The target is an SH3 domain-containing protein from Amycolatopsis.

Target sequence: MRISKTLTAAALTLAAAAATISPALAAPALAPYRVTPWHDARVRQLPTTHSQQVDYVTADNGYDAYCWTHGENIEGNDIWVRQLGDTYKQGYVAAYYLKGGVTGGVGTQCG

Starting nanobody, numbered sequentially along the chain: DVQLQASGGGSVQAGGSLRLSCVASQNISSFMGMGWYRQVPGSQRERVALIGDDSTKYAGSVEGRFTISRDNAKNSIYLQMNNLKPEDSAVYYCRASDDDSYWGQGTQVTVSS

Co-folded model of the target and the binder:
Amino acid sequence: MRISKTLTAAALTLAAAAATISPALAAPALAPYRVTPWHDARVRQLPTTHSQQVDYVTADNGYDAYCWTHGENIEGNDIWVRQLGDTYKQGYVAAYYLKGGVTGGVGTQCG
Amino acid sequence: DVQLQASGGGSVQAGGSLRLSCVASQNISSFMGMGWYRQVPGSQRERVALIGDDSTKYAGSVEGRFTISRDNAKNSIYLQMNNLKPEDSAVYYCRASDDDSYWGQGTQVTVSS
């Protein structure tokens, strides 16, 4: 069988668009935060006590944390932190249970 | 208050096995989690094996040798310890996380060469 090569090379000249580099790129959590709870707490699937527990945290232990978000208000604080728990499952802990201020010391908002 | 009673410690030669038991005074199905810790005199208490609802976590030094399990009907957790090494010698404690943190009395494990 014969191979037929009919290639039309279309030269696509693309006008140089302005660089789309945003100086305020949301960086991934390349160096995750560390959080320390002052009290044992549940790690939830969603930032609400009405969602399933997926893990737990122990007071005075350290945990890798990624970002904070708004959720159910717990004792005057509606901040929840996306973090690992004791069995290394990821979920949300109410920041009320964390040392380090209203966000538990986490500087990056999720999403 | 939750009371925890740990048992099953003892002396064994290296390569041997032991099974620890921890019985709680109340229903463990509502706890946030439970686990086994150990302490050698002069050192901090270290995590050995942790259990949540459907998840477990082991210290790297015991992974593949130790198995934590839970029996809700008996209000108990267990630690099956296989292929024991002298460095596993310690006082072993069970812990429960509920509204507060509760600790059992220790049980001594001694592994001889």

All structures and effects described here are computed predictions, and none has been measured in the laboratory.

## Candidate 1: G33N

G33N is predicted to be severely damaging. Gly33, in the binder's CDR1, only grazes target Tyr56, and with asparagine in its place no reliable complex is modelled. Glycine has no side chain, so the position may lack room for one or may need a backbone conformation that other residues adopt less readily.

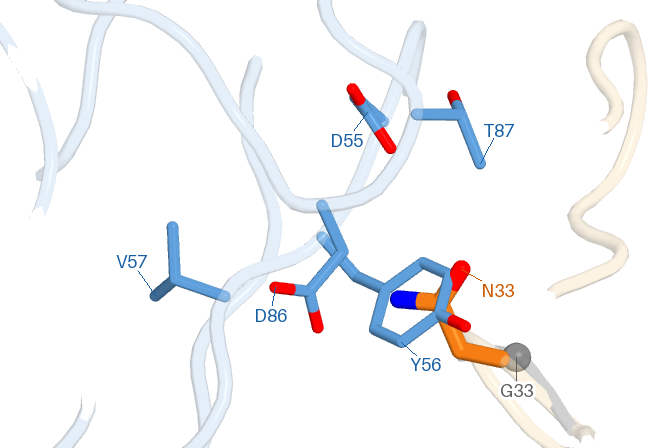
G33N laid onto the earlier pose, with the old residue gray, the new one orange and target residues, including Asp55, Tyr56 and Asp86, blue. These views use one predicted model apiece and draw its polar contacts as dashes; the text counts only contacts that most of the models share.

## Candidate 2: M32V

Predicted binding is greatly reduced by M32V. The CDR1 methionine lies against target Asp40, Ala41, Arg42 and Tyr56 and forms a backbone hydrogen bond with Gln53. The variant cannot be placed with confidence, probably because short, β-branched valine does not reach across this patch.

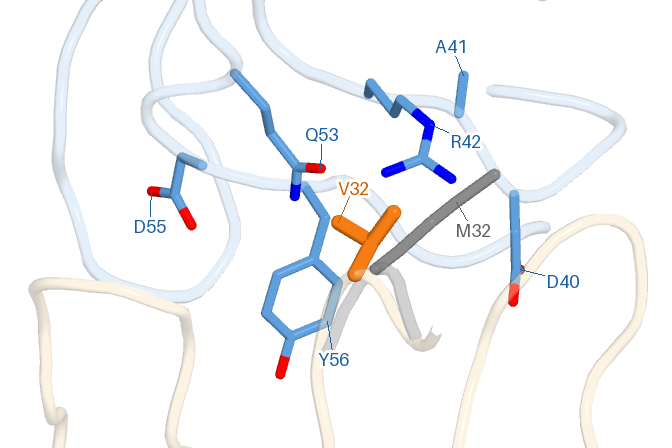
M32V superimposed on the earlier pose, among target Asp40, Ala41, Arg42, Gln53 and Tyr56.

## Candidate 3: M32N/D99T

The predicted effect of M32N/D99T is strongly negative, and the binding mode becomes uncertain. Asparagine puts a short polar amide where binder Met32 provides nonpolar packing. Threonine replaces CDR3 Asp99, which has a backbone hydrogen bond with target His39. Loss of the methionine is a plausible cause, but the two effects cannot be separated.

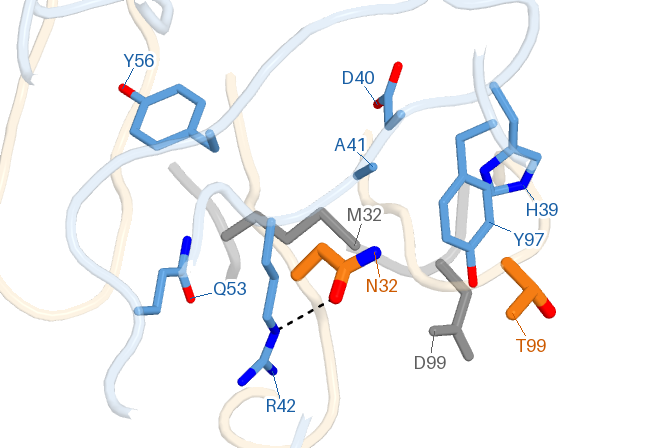
M32N/D99T with target His39, Asp40, Ala41, Arg42 and Tyr56.

## Candidate 4: L50I

L50I is predicted to be tolerated. Leu50 in CDR2 rests against target Asp86; isoleucine keeps that contact and also reaches Thr87, while the backbone hydrogen bond between binder Met34 and target Tyr56 disappears. The gain and loss may offset each other, and leucine is retained.

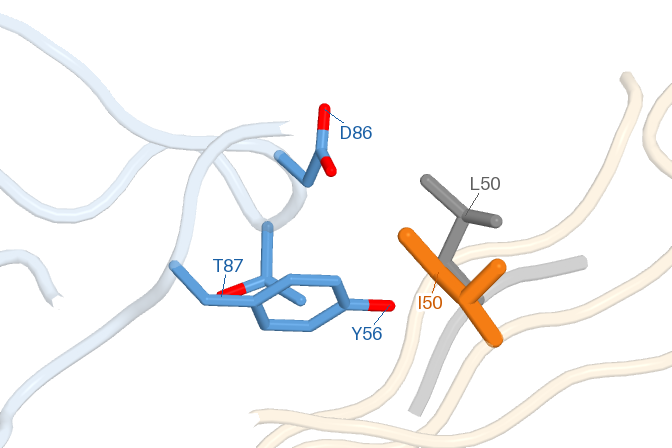
L50I beside target Tyr56, Asp86 and Thr87.

## Candidate 5: G52A/T56Q

With G52A/T56Q, the nanobody is predicted to bind more tightly. Both positions are in CDR2. Whereas Gly52 hardly reaches target Tyr56, alanine packs against it, and binder residue 56 only skims target Thr87 as either threonine or glutamine. Elsewhere, binder Met34 loses its backbone hydrogen bond to target Tyr56, and binder Arg95 its packing against target Thr58.

A methyl group filling space beside the tyrosine could explain the gain, although neither mutation is tested alone. Both are carried forward in the best design so far.

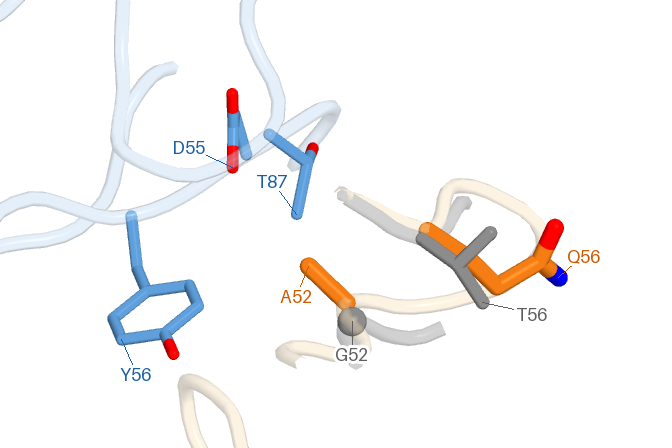
G52A/T56Q near target Asp55, Tyr56 and Thr87.

## Candidate 6: G33F/S101D

G33F/S101D is predicted to be highly damaging and yields no dependable pose. A bulky ring replaces binder Gly33 next to target Tyr56, and a carboxylate replaces the hydroxyl of CDR3 Ser101, which lightly touches target Asp40. Crowding at the first site, charge repulsion at the second, or both could be responsible.

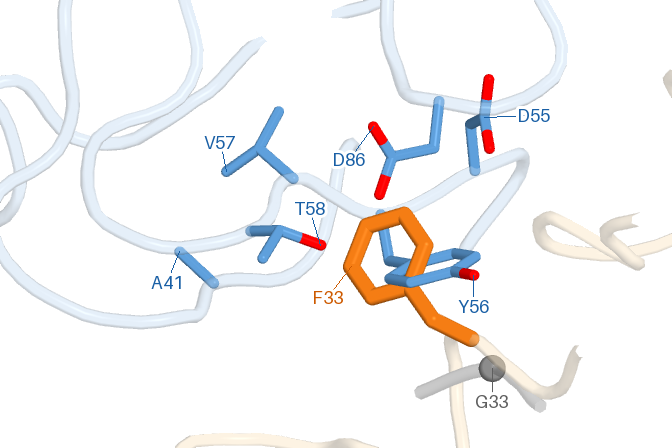
G33F laid onto the earlier pose, with target Ala41, Tyr56, Val57, Thr58 and Asp86.

## Candidate 7: S97T

S97T sharply reduces predicted binding. In the best design so far, CDR3 Ser97 hydrogen-bonds to target Asp40 and sits against Tyr56. Threonine also carries a hydroxyl, yet no convincing complex is obtained. Its extra methyl group may crowd the site or turn the hydroxyl away from the carboxylate.

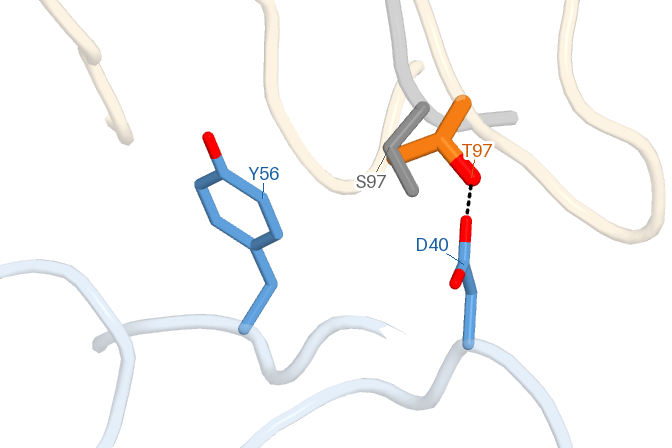
S97T with target Asp40 and Tyr56.

## Candidate 8: Q56H/S97D

The Q56H/S97D candidate is predicted to bind far more weakly, and its position on the target is unresolved. Binder Gln56 has only marginal contact with target Thr87, whereas aspartate at binder position 97 would put a negative charge where serine bonds to target Asp40. Repulsion is the likelier explanation, though a contribution from the histidine cannot be excluded.

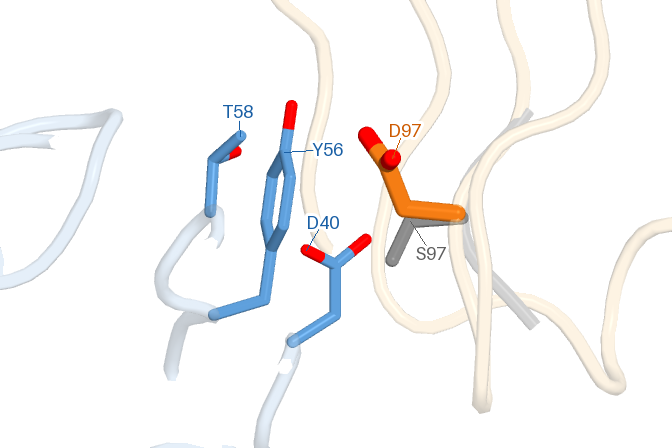
S97D superimposed on the earlier pose, near target Asp40, Tyr56 and Thr58.

## Candidate 9: I51L

Predicted binding is essentially unchanged by I51L. Either side chain at this CDR2 position only brushes target Tyr56 and Thr87, but other contacts shift. Binder Met34 regains its backbone hydrogen bond to target Tyr56, and binder Ala52 gains contact with target Asp55. Binder Ser97 packs against target Asp40 instead of Tyr56, and binder Arg95 loses its hydrogen bond to target Thr58. The mutation is not kept.

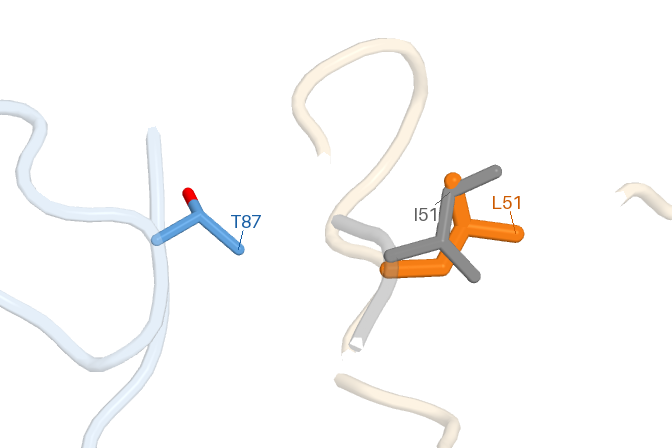
I51L with target Thr87.

## Candidate 10: F31Y

For F31Y, the predicted effect is large and negative. CDR1 Phe31 makes only glancing contact with target Arg42 and Gln53, yet adding a hydroxyl leaves no reliable pose. The contacts do not explain this; an effect on the loop that presents binder Met32 is one possibility.

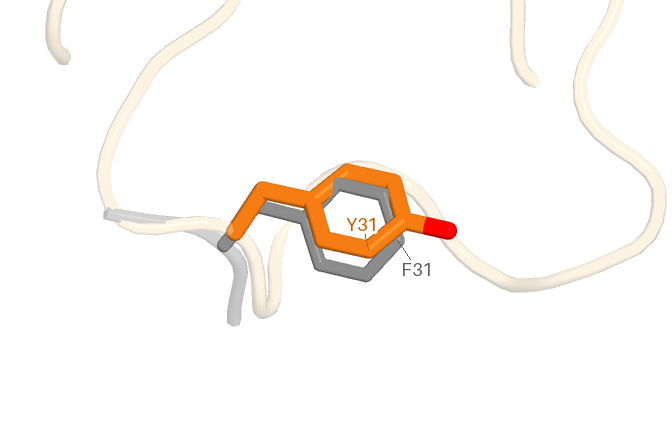
F31Y, with no target residue close enough to be drawn.

## Candidate 11: M34F/S55N

M34F/S55N is predicted to be damaging. In CDR1, Phe34 makes a backbone hydrogen bond to target Tyr56, which Met34 scarcely touches in the best design so far. In CDR2, Ser55 hydrogen-bonds to target Thr87 and lies against Lys89; asparagine contacts both but forms no such bond. Binder Arg95 also loses its hydrogen bond to target Thr58. The missing serine bond may account for the decline, but the larger ring could also contribute.

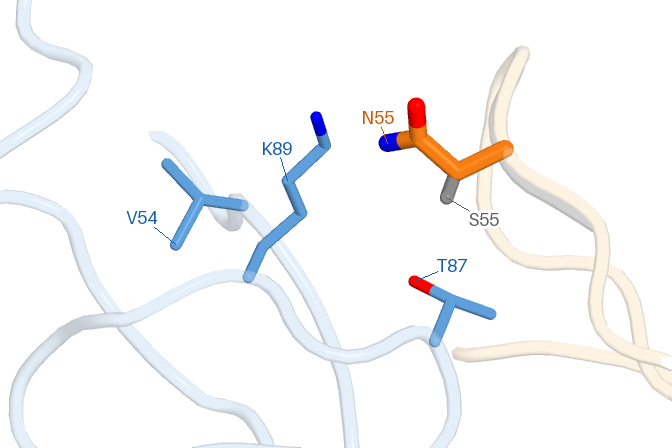
S55N, with the old binder laid onto the new pose, near target Val54, Thr87 and Lys89.

## Candidate 12: S55Q

With S55Q, predicted binding is greatly reduced, and the complex is no longer modelled with confidence. Glutamine can form hydrogen bonds, but its amide lies much farther from the backbone than the hydroxyl of binder Ser55. It is probably too long to reproduce the bond to target Thr87.

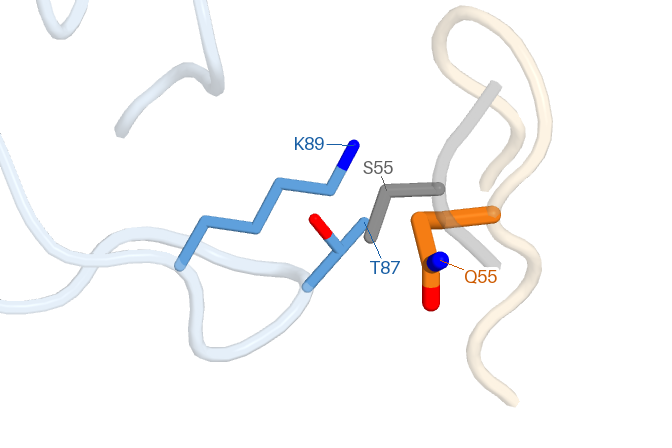
S55Q beside target Thr87 and Lys89.

## Candidate 13: K57H

K57H is predicted to be advantageous. This CDR2 residue packs against target Thr87 and Tyr88 both before and after the mutation, so no new partner accounts for the gain. A compact, largely neutral imidazole ring may suit this surface better than a flexible, charged lysine. His57 joins Ala52 and Gln56 in the best design so far.

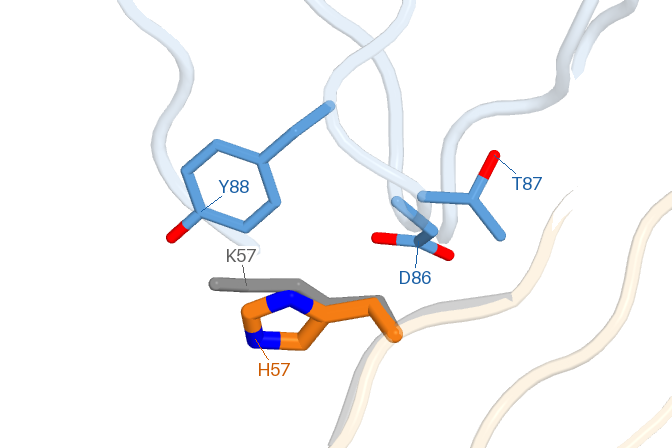
K57H, with the old binder laid onto the new pose, near target Asp86, Thr87 and Tyr88.

## Candidate 14: S55Q

Repeated in the binder that now carries His57, S55Q has a negative predicted effect. The drop is smaller than in candidate 12, and this time a pose is obtained. Glutamine keeps the contact with target Lys89 but lacks the hydrogen bond to Thr87, supporting the inference that this bond is what favors serine.

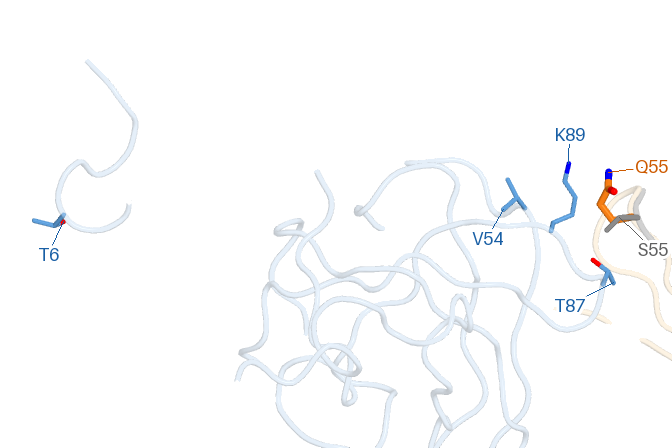
S55Q with target Thr6, Val54, Thr87 and Lys89.

## Candidate 15: M32L

The M32L variant is predicted to bind much more weakly. Leucine is hydrophobic and close to methionine in size, but it gives no credible pose. Together with the valine result, this suggests that binder position 32 needs a slender, unbranched chain to fit among target Asp40, Ala41, Arg42 and Tyr56.

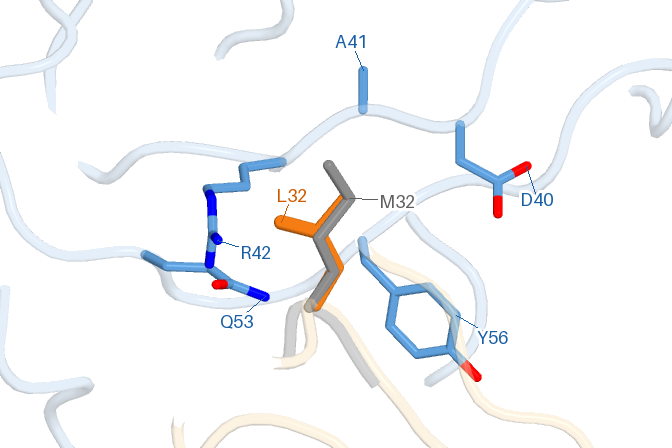
M32L laid onto the earlier pose, among target Asp40, Ala41, Arg42, Gln53 and Tyr56.

## Candidate 16: G33I

G33I has a strongly negative predicted effect. Once isoleucine replaces the binder glycine adjoining target Tyr56, the binding mode is undefined. Polar, aromatic and aliphatic replacements all fare similarly, the aromatic one as part of a pair. This points to a constraint on space or backbone geometry more than on polarity.

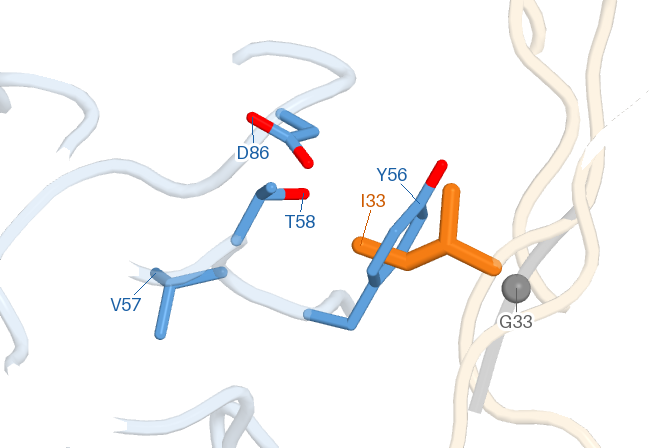
G33I superimposed on the earlier pose, with target Tyr56, Val57, Thr58 and Asp86.

## Candidate 17: S101P

Predicted binding is improved by S101P. Like serine, proline at this CDR3 position only grazes target Asp40, and binder Arg95 loses its hydrogen bond to target Thr58, so the contacts do not explain the gain. Proline restricts the backbone and may steady the loop bearing binder Arg95, Ser97 and Asp99. The mutation is added to the best design so far.

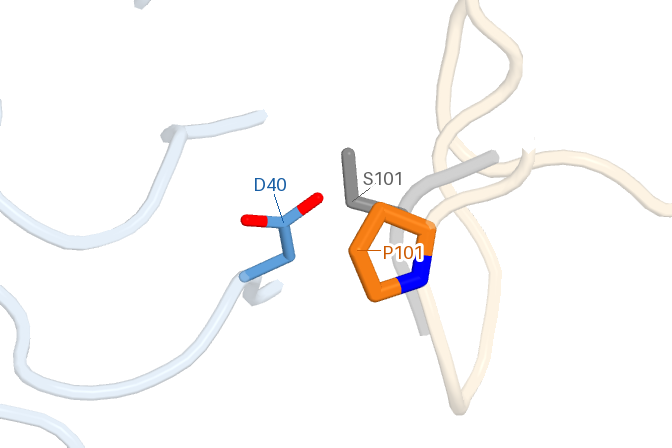
S101P near target Asp40.

## Candidate 18: A52N

A52N is predicted to be damaging. Asparagine preserves the packing of binder Ala52 against target Tyr56 and adds a hydrogen bond to the backbone of target Val54. However, binder Ser30 loses a backbone hydrogen bond to target Arg42, and binder His57 no longer rests on target Thr87. The larger side chain may shift the nanobody enough to outweigh its new bond, and alanine is retained.

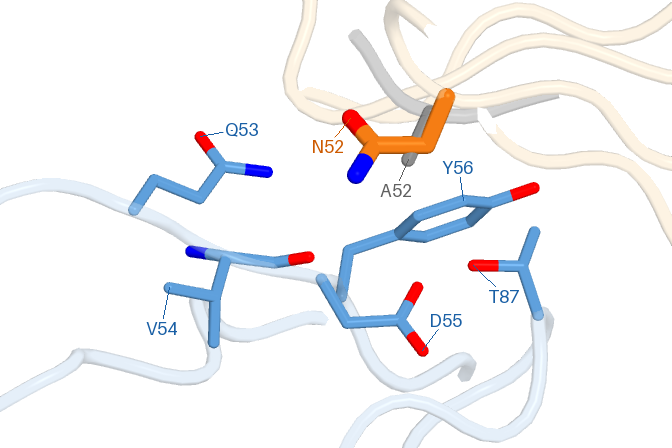
A52N with target Gln53, Val54, Asp55, Tyr56 and Thr87.

## Final design

The overall best design is candidate 17, which carries G52A/T56Q/K57H/S101P. It is predicted to bind far more tightly than the starting nanobody, and its interface is modelled with confidence.

Final sequence: DVQLQASGGGSVQAGGSLRLSCVASQNISSFMGMGWYRQVPGSQRERVALIADDSQHYAGSVEGRFTISRDNAKNSIYLQMNNLKPEDSAVYYCRASDDDPYWGQGTQVTVSS

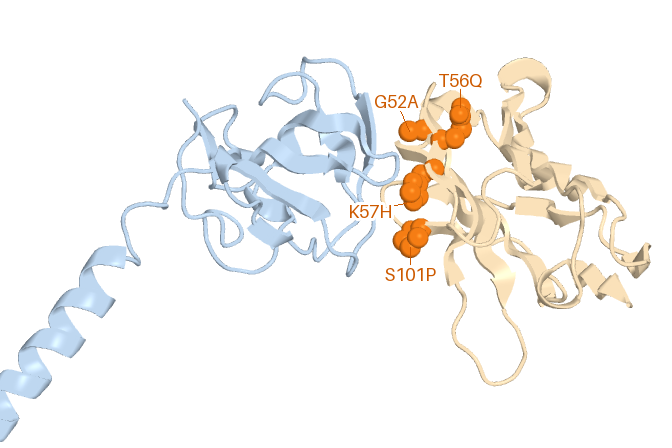
The whole final complex, with the target pale blue, the binder pale orange and the side chains that differ from the start shown as orange spheres.

## What the predictions favor

In CDR1, the predictions favor keeping Phe31, Met32 and Gly33. Methionine covers the target patch formed by Asp40, Ala41, Arg42 and Tyr56, and neither valine nor leucine substitutes for it. Backbone hydrogen bonds link binder Ser30 and Met32 to target Arg42 and Gln53, respectively.

In CDR2, they favor a small alanine at position 52 against target Tyr56, obtained together with binder Gln56. Position 55 is best served by a short hydroxyl side chain bonding to target Thr87, and position 57 by histidine against target Thr87 and Tyr88. Binder positions 50 and 51 accept either leucine or isoleucine.

Two salt bridges, neither probed by mutation, join framework Arg47 to target Asp86 and CDR3 Arg95 to target Asp40. CDR3 also supplies the backbone hydrogen bond of Asp99 to target His39, and it fares best with serine at 97, bonding to target Asp40, and proline at 101.

The predictions argue against enlarging binder Gly33, Ala52, Ser55 or Ser97, against adding a hydroxyl to Phe31, and probably against placing new negative charge near target Asp40. Overall, they suggest that a close fit around target Tyr56 and Thr87 matters more than an extra hydrogen bond.